# Side-chain swaps in an antibody against a bacterial phage-related protein

The starting design is an antibody Fv whose loops lie along a helical stretch of its target, a bacterial phage-related protein.

Target: MKKFAFINDAAEREYKELPKEIQQDFGVSLKAIQENKKPFLHITPLKSIGVGVIELKINGSPAFRCVYIAKFMNTVIVLHSFKKTTNQVDKQAMKTLTQRYKELQVEISKIKKNN

Starting design: VH: EVQLVESGGGLVQPGGSLRLSCAASGFTLDFSIMNWVRQAPGKGLEWVGEILIGGGYDTTHYAESVKGRFTISRDDSKNSLYLQMNSLKTEDTAVYYCARFGHNYDSDSQRRDGTAPWGQGTTVTVSS VL: DIVMTQTPLSLSVTPGQPASISCKSSQSFLNSYAKRYLNWVLQKPGQSPQRLIYEVSNRDSGVPDRFSGSGSGTDFTLKISRVEAEDVGVYYCMQSIKPSTFGQGTKLEIK

The predicted pose of the binder on its target:
């Protein structure tokens, strides 16, 4: 079973501020991914952020998103969780994801260099 | 086969403490929304508090009537939930239930609309 | 806190007749996501509570089809199309948006 982590404290706070049953549904799906199983929530690759970056989706009014990557360090890493705004591209979420993906790549480079 | 079993109830004096246990079987507590609910004699159901159990984090909330006096915790090695009750008052006299609210999930991590178990209850009497 | 108000608080019904229980919330459950938090719970005499209806209108496993839930916004209803003797007990609506709250309960008795 893969390990679980948030990329940073901000990602953890974002997730914990979600409504409780939203946290449950994302959590169950993330656990399935830790077990190398298909999550019940719909997913979408976010190739513009990076290879292996995947968005879990809960639709509705409001809609919610939880973005993770599971290809490094035998770990499911949550990058960002947020409430989706209607009828607009969420530019701030994409900026946050891009920054946190870069932070992850820096940490991965440190691990490879030390090995 | 999904079951919850409470224990630890008893008679205690005002100002005393008691710890209730809730043993879960047939499912793991991971990512569950677990609740304590109480029922005073002849009264309706009153929510006491919740714990949203995460893989490395928990989030707890409490009814205003018990906030600061009651604490919910868990032990993964025993698949068990606890309610620590301090500074007990006569109005805390009730049957205490543990319950899983929300959806039942199977080993495939698929969303299922199955059981939402309640325990049999354990009785707490706060009396001089 | 979201206050859940049930009417009636007591209901006496001849077997075979319909029954209806109203539940009103102090805050609206307008979006489809919020429906996930409204449930009906039955406590039969001498028993622990058990969930009857989840997400407004879905019957739990083993619940007869004579039970139906409906509603939206602030107004929710539990209906029993033909009351049977085994239906006696106290019915609670509840919401599990933070923090969770129960209605006062509706005691169903047979005439």
């Amino acid at each position: 079973m893969k390990k679980f982590a948030f990329i940073n404290d901000a990602a953890e706070r974002e997730y914990k501020e979600l409504p409780k049953e939203i946290q449950q549904d994302f959590g169950v799906s993330l656990k399935a991914i830790q077990e190398n199983k298909k999550p019940f929530l719909h997913i979408t690759p976010l190739k513009s952020i990076g290879v292996g970056v995947i968005e879990l989706k809960i639709n509705g009014s409001p809609a919610f998103r939880c973005v993770y990557i599971a290809k490094f360090m035998n770990t499911v890493i949550v990058l960002h969780s947020f409430k989706k705004t209607t009828n607009q591209v969420d530019k701030q979420a994409m900026k946050t994801l891009t920054q946190r993906y870069k932070e992850l790549q820096v940490e991965i480079s440190k691990i490879k260099k030390n090995n | 086969e999904v079951q919850l079993v409470e224990s630890g109830g008893g008679l205690v004096q005002p100002g005393g403490s008691l710890r209730l246990s809730c043993a879960a079987s047939g499912f793991t507590l991971d990512f569950s929304i677990m609740n304590w609910v109480r029922q005073a004699p002849g009264k309706g159901l009153e929510w006491v508090g919740e714990i949203l159990i995460g893989g490395g984090y928990d989030t707890t909330h409490y009814a205003e009537s018990v906030k600061g006096r009651f604490t919910i915790s868990r032990d993964d090695s025993k698949n068990s939930l606890y309610l620590q009750m301090n500074s007990l008052k006569t109005e805390d006299t009730a049957v205490y239930y543990c319950a899983r609210f929300g959806h039942n999930y199977d080993s495939d991590s698929q969303r299922r609309d199955g059981t939402a178990p309640w325990g049999q209850g354990t009785t707490v009497t706060v009396s001089s | 806190d979201i206050v859940m108000t049930q009417t009636p608080l007591s209901l006496s019904v001849t077997p075979g007749q319909p029954a209806s229980i109203s539940c009103k919330s102090s805050q609206s459950f307008l979006n489809s996501y919020a429906k996930r938090y409204l449930n009906w719970v039955l406590q039969k005499p001498g028993q622990s509570p058990q969930r009857l209806i989840y997400e407004v209108s879905n019957r739990d496993s083993g619940v007869p089809d004579r039970f139906s839930g409906s509603g939206s916004g602030t107004d929710f209803t539990l209906k029993i199309s033909r009351v049977e003797a085994e239906d006696v007990g106290v019915y609670y609506c509840m919401q599990s948006i933070k923090p969770s709250t129960f209605g006062q309960g509706t005691k169903l008795e047979i005439k």

Numbering is sequential along each chain. Binder residues carry VH or VL, and all others belong to the target. The structures and changes in binding are predictions, not measurements.

VH F31, VH I33 and VH Y105 cover the target's helical surface from K20 to K31, while VL Y33 rests beside P19. Salt bridges join VH E50 to K20, VH D30 to K31 and VL R36 to D25. Each variant is compared with the parent sequence, the best design up to that point.

## 1. VH 31 and VL 100

What follows from swapping F to P at VH position 31 and S to F at VL position 100? The original phenylalanine lies against G27, V28 and K31, and the serine hydrogen-bonds to K20.

Computed binding goes down, and the parent sequence stays. The variant has no reliable pose, so contacts cannot explain the result, though both swaps remove a side chain that touched the helix.

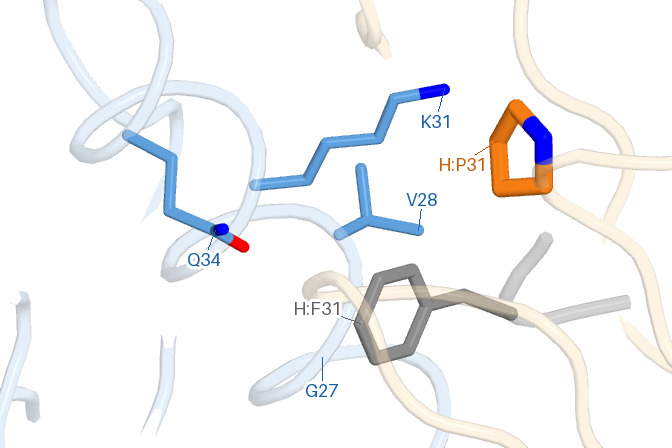
F to P at VH position 31, with the old side chain gray, the new one orange, and target G27, V28, K31 and Q34 blue. Here and below, any dashes link polar atoms that lie close in one sampled model; only those that persist from model to model count as bonds in the text.

## 2. VH 33 and VH 111

How does the design fare with I to W at VH position 33 and R to W at VH position 111? The isoleucine sits against K20, E21 and Q24, and the arginine against F40.

It is far inferior by the score and is dropped. Its placement is uncertain, but two bulky indoles may be more than the interface can accommodate.

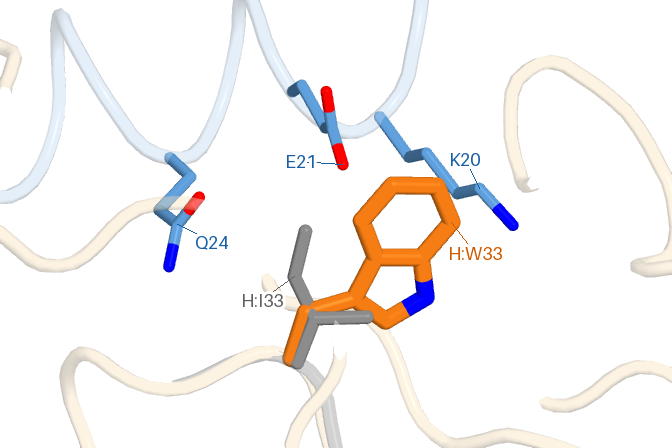
I to W at VH position 33 near target K20, E21 and Q24, with the variant overlaid on the parent's pose.

## 3. VH 101 and VL 33

What comes of F to M at VH position 101 with Y to F at VL position 33? VH F101 has no steady target contact, while VL Y33 touches P19, I22 and F64.

The variant is inferior by the score and is set aside. No dependable binding geometry emerges. The lost hydroxyl could matter, or VH F101 could help shape CDR-H3.

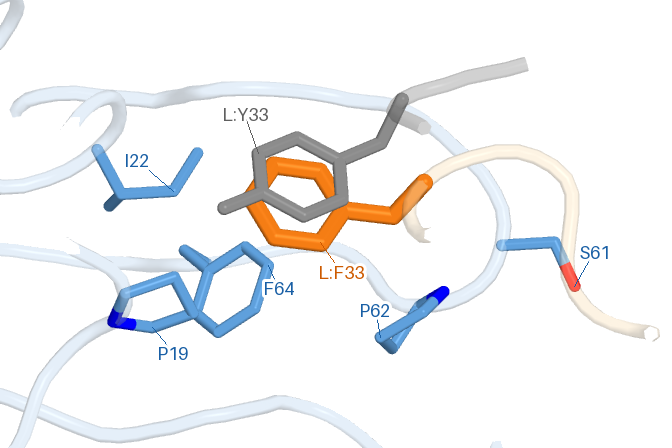
Y to F at VL position 33, beside target P19, I22, S61, P62 and F64.

## 4. VH 109

VH S109, in CDR-H3, only grazes V28, A32 and F40. What does S to W at position 109 do?

Computed binding goes up, and this variant becomes the parent sequence. The tryptophan lies against V28, K31 and A32 and hydrogen-bonds to E35, although VH D30 stops packing against K31. An indole probably suits this spot because it covers nonpolar helix surface while offering its NH to a carboxylate.

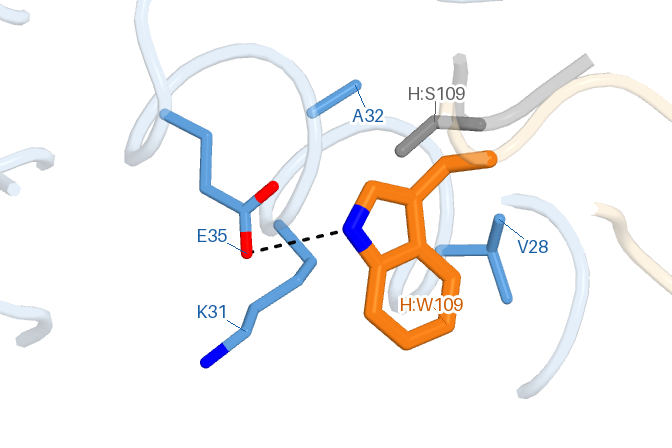
S to W at VH position 109, with target V28, K31, A32 and E35.

## 5. VH 31 and VH 103

What is the effect of F to N at VH position 31 with H to Y at VH position 103? Both original residues make backbone hydrogen bonds to Q24, and the phenylalanine covers G27, V28 and K31.

Computed binding goes down, so neither swap is kept. Neither new residue holds a steady contact. VH I53 reaches V28, but VH Y57 leaves K16 and VL Y33 leaves P19. A looser hold on the middle of the helix is a likely cause.

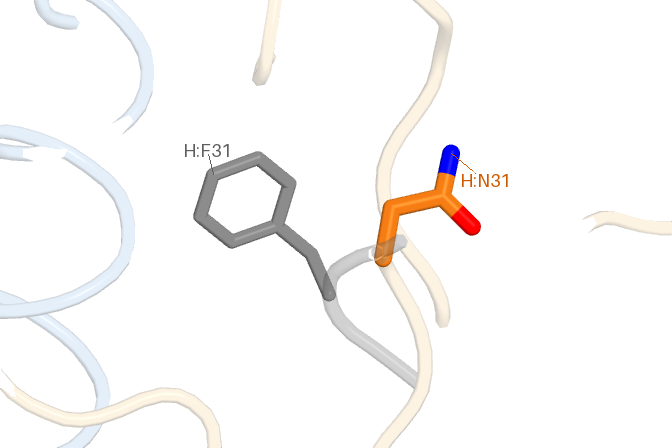
F to N at VH position 31, with the old binder overlaid on the new pose.

## 6. VH 111 and VL 33

VH R111 touches F40, and VL Y33 touches P19, P62 and F64. What happens with R to F at VH position 111 and Y to M at VL position 33?

By the score, the variant is far inferior, and the parent sequence stands. It cannot be placed with confidence, leaving open whether the lost charge, the lost phenol ring or something else is responsible.

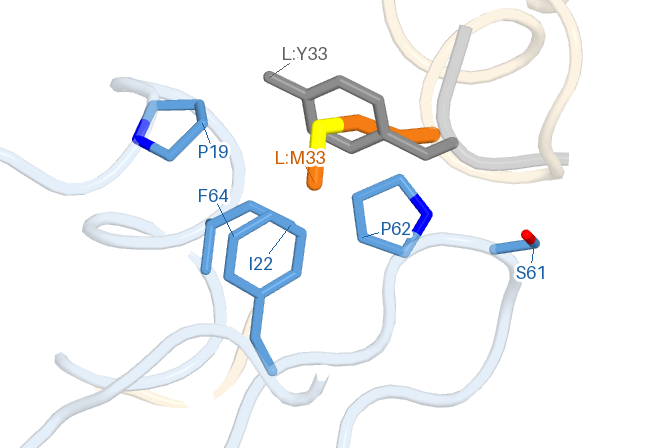
Y to M at VL position 33 near target P19, P62 and F64, with the variant overlaid on the parent's pose.

## 7. VH 33 and VH 109

How do I to Y at VH position 33 and W to M at VH position 109 play out? The isoleucine contacts K20, E21 and Q24, while the tryptophan covers V28, K31 and A32 and bonds to E35.

Computed binding goes down, and both swaps are discarded. Methionine keeps the packing and extends it to E35 and K37, but lacks the hydrogen bond. Tyrosine misses Q24, and VL S96 loses its backbone bond to K20. These losses may outweigh the wider reach.

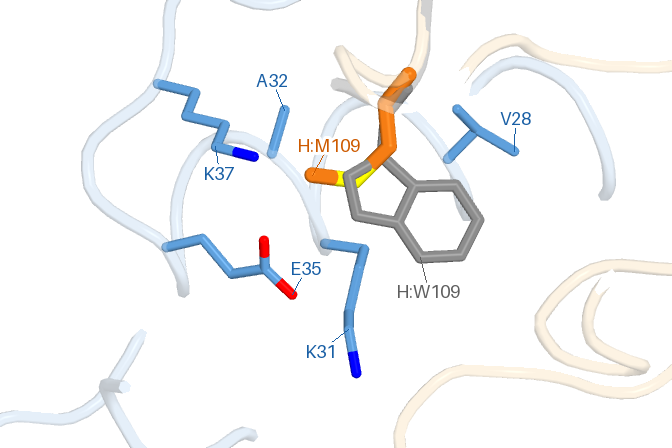
W to M at VH position 109, among target V28, K31, A32, E35 and K37.

## 8. VH 50 and VH 55

In CDR-H2, VH E50 packs and forms a salt bridge with K20, while VH G55 has no steady contact. What follows from E to D at position 50 and G to I at position 55?

The variant is far superior by the score and becomes the parent sequence. Aspartate keeps the salt bridge, and isoleucine reaches F4, G27 and L30. Elsewhere, VH Y57 trades contact with F4 for a hydrogen bond to Q23, VH H103 meets E21, and VH Y105 bonds to the D25 backbone, while VL S96 loses its bond to K20. Burying a hydrophobic patch plausibly helps, though the pairing prevents assigning credit.

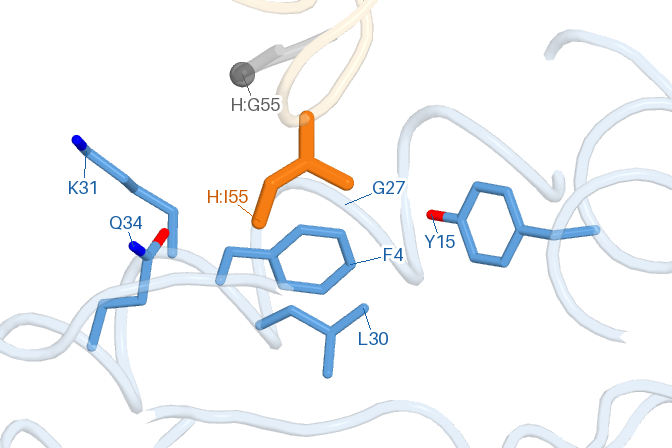
G to I at VH position 55, facing target F4, Y15, G27 and L30.

## 9. VL 96

VL S96, in CDR-L3, now only brushes K20 and E21. What does S to G at position 96 change?

Computed binding is essentially level, and the serine stays. Glycine makes no steady contact, while VH H103 gains a hydrogen bond to E21. The serine side chain seems to contribute little here.

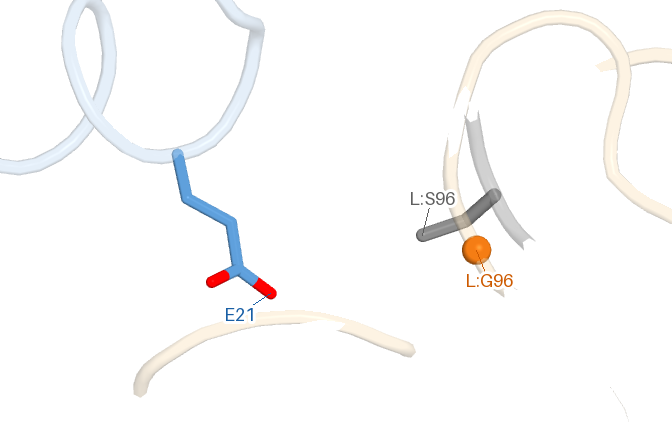
S to G at VL position 96, near target E21.

## 10. VH 31 and VH 105

What results from F to E at VH position 31 and Y to H at VH position 105? The phenylalanine covers G27, V28 and K31, with a backbone bond to Q24. The tyrosine touches Q24, V28 and F40 and bonds to the side chain and backbone of D25.

Computed binding goes down sharply, and the parent sequence is retained. The binder shifts, with glutamate only skimming Q24 and V28, and histidine holding just D25. New contacts, including a salt bridge from VH D30 to K31, apparently cannot replace the aromatic cover over V28 and the lost hydrogen bonds.

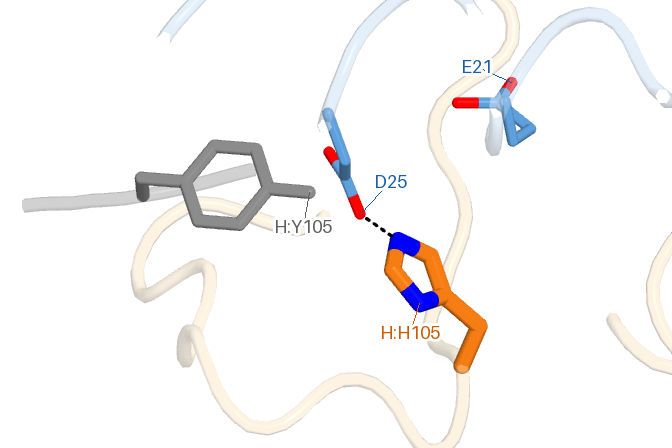
Y to H at VH position 105 near target E21 and D25, with the old binder overlaid on the new pose.

## 11. VH 55

VH I55 rests on F4, G27 and L30. How does I to V at position 55 compare?

It is far inferior by the score, so isoleucine stays. Valine, one carbon smaller, still touches F4 and G27 but falls short of L30. This lone swap suggests that filling the patch takes reach as well as hydrophobicity.

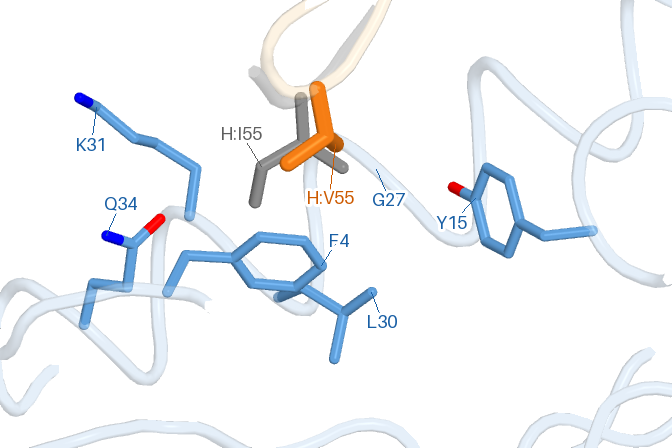
I to V at VH position 55, with target F4, Y15, G27 and L30.

## 12. VH 55 and VL 37

What about I to T at VH position 55 with Y to W at VL position 37? The isoleucine spans F4, G27 and L30, and the tyrosine leans on E21.

Computed binding goes down steeply, and the variant is dropped. Threonine keeps only F4, and VH Y57 loses its bond to Q23. Tryptophan adds a hydrogen bond to E21, as VL S100 does to K20, but these probably cannot offset a short, polar residue in the hydrophobic patch.

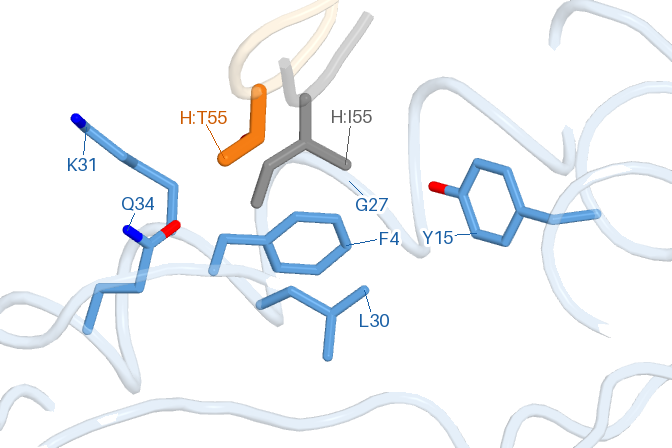
I to T at VH position 55, beside target F4, Y15, G27 and L30.

## 13. VH 33 and VH 102

VH I33 contacts K20, E21 and Q24, and VH G102 lightly touches the latter two. What do I to Y at position 33 and G to Q at position 102 bring?

The pair is far inferior by the score and is not carried forward. Glutamine packs against E21 and hydrogen-bonds to it, while tyrosine again misses Q24. The contacts do not explain so large a drop, though crowding by two enlarged residues is possible.

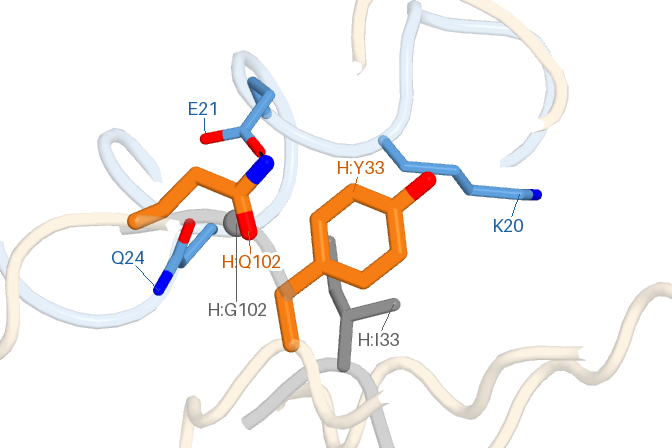
I to Y at VH position 33 and G to Q at VH position 102, with target K20, E21 and Q24.

## 14. VH 50 and VH 110

VH D50 forms a salt bridge with K20, and VH Q110 scarcely reaches K38 and F40. What comes of D to Y at position 50 and Q to K at position 110?

Computed binding goes up, and both swaps enter the parent sequence. Tyrosine packs against K20 in place of the salt bridge, VL S96 regains its backbone bond to K20, and the new lysine only grazes F40. A ring along the aliphatic stem of K20 may cost less desolvation than a carboxylate, but neither swap is tested alone.

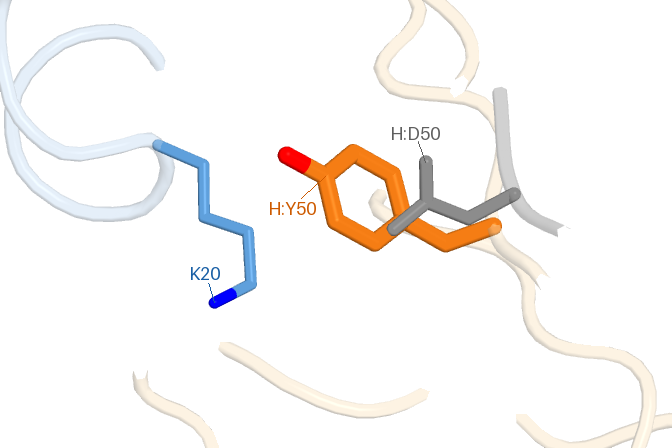
D to Y at VH position 50, next to target K20.

## 15. VH 55 and VL 33

How does the design respond to I to V at VH position 55 and Y to S at VL position 33? The isoleucine now touches F4, Y15, G27 and L30, and the tyrosine touches P19.

The variant is inferior by the score and is set aside. Valine misses Y15 and L30, serine exchanges P19 for a hydrogen bond to the S61 backbone, and VH K110 settles against F40. An underfilled hydrophobic patch again seems a likely contributor.

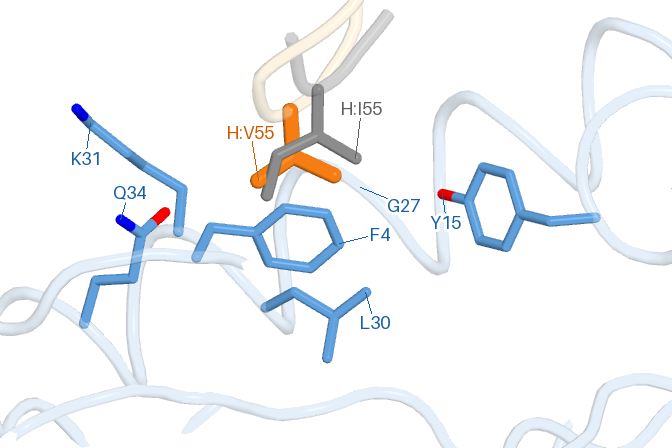
I to V at VH position 55, near target F4, Y15, G27 and L30.

## 16. VH 57 and VL 34

What happens with Y to F at VH position 57 and A to G at VL position 34? The tyrosine lies against Y15 and K16 and hydrogen-bonds to Q23, while the alanine has no steady contact.

Computed binding goes down, and the parent sequence stays. Phenylalanine touches F6, Y15 and K16 but has no hydroxyl for Q23. VL S32 picks up P19, I22 and F64, as VL Y33 leaves P19 and both VH I33 and VL Y37 leave E21. The missing bond or a rearranged CDR-L1 could be responsible.

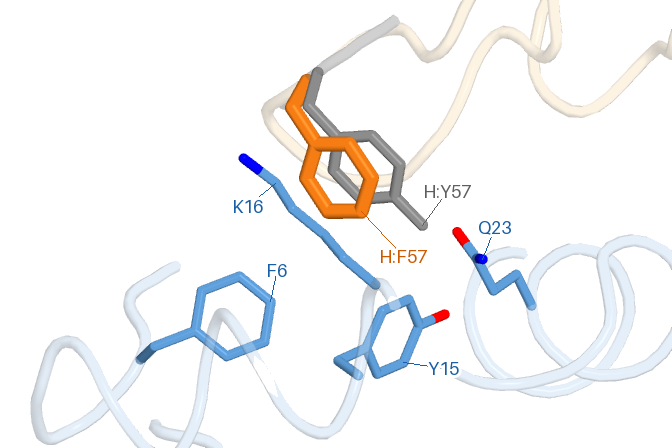
Y to F at VH position 57, with target F6, Y15, K16 and Q23.

## The best design and what the target favors

Variant 14 is the best overall, far superior to the start by the score, with a confidently predicted interface. Its changes all lie in VH: E to Y at position 50, G to I at 55, S to W at 109 and Q to K at 110.

Final design: VH: EVQLVESGGGLVQPGGSLRLSCAASGFTLDFSIMNWVRQAPGKGLEWVGYILIGIGYDTTHYAESVKGRFTISRDDSKNSLYLQMNSLKTEDTAVYYCARFGHNYDSDWKRRDGTAPWGQGTTVTVSS VL: DIVMTQTPLSLSVTPGQPASISCKSSQSFLNSYAKRYLNWVLQKPGQSPQRLIYEVSNRDSGVPDRFSGSGSGTDFTLKISRVEAEDVGVYYCMQSIKPSTFGQGTKLEIK

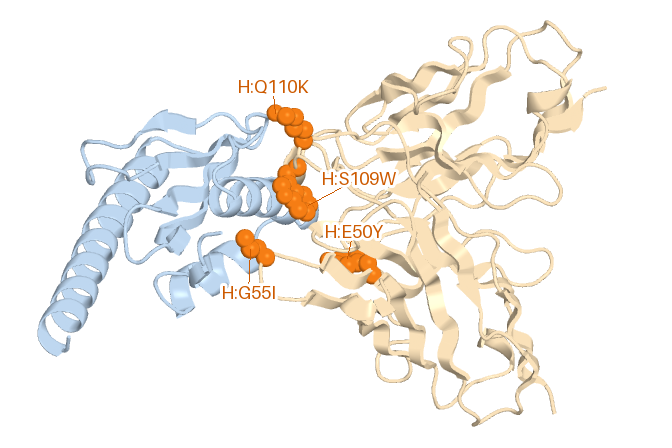
The final complex, with the target pale blue, the binder pale orange and side chains that differ from the start as orange spheres.

The predictions most clearly favor two features, each supported by a single swap. VH 55 needs a hydrophobic side chain long enough to reach L30 as well as F4, as isoleucine does. VH 109 suits tryptophan, which covers V28, K31 and A32 and bonds to E35.

Paired swaps give less certain support for aromatics over V28 at VH 31 and VH 105, isoleucine at VH 33, arginine at VH 111, and tyrosines at VH 50, VH 57 and VL 33. A salt bridge from VH 50 to K20 appears dispensable, as does the side chain of VL S96.

The predictions argue against short or polar residues at VH 55, bulky rings at VH 33, and giving up the ring at VH 31. They favor close nonpolar packing along the helix, with hydrogen bonds that supplement this packing rather than replace it.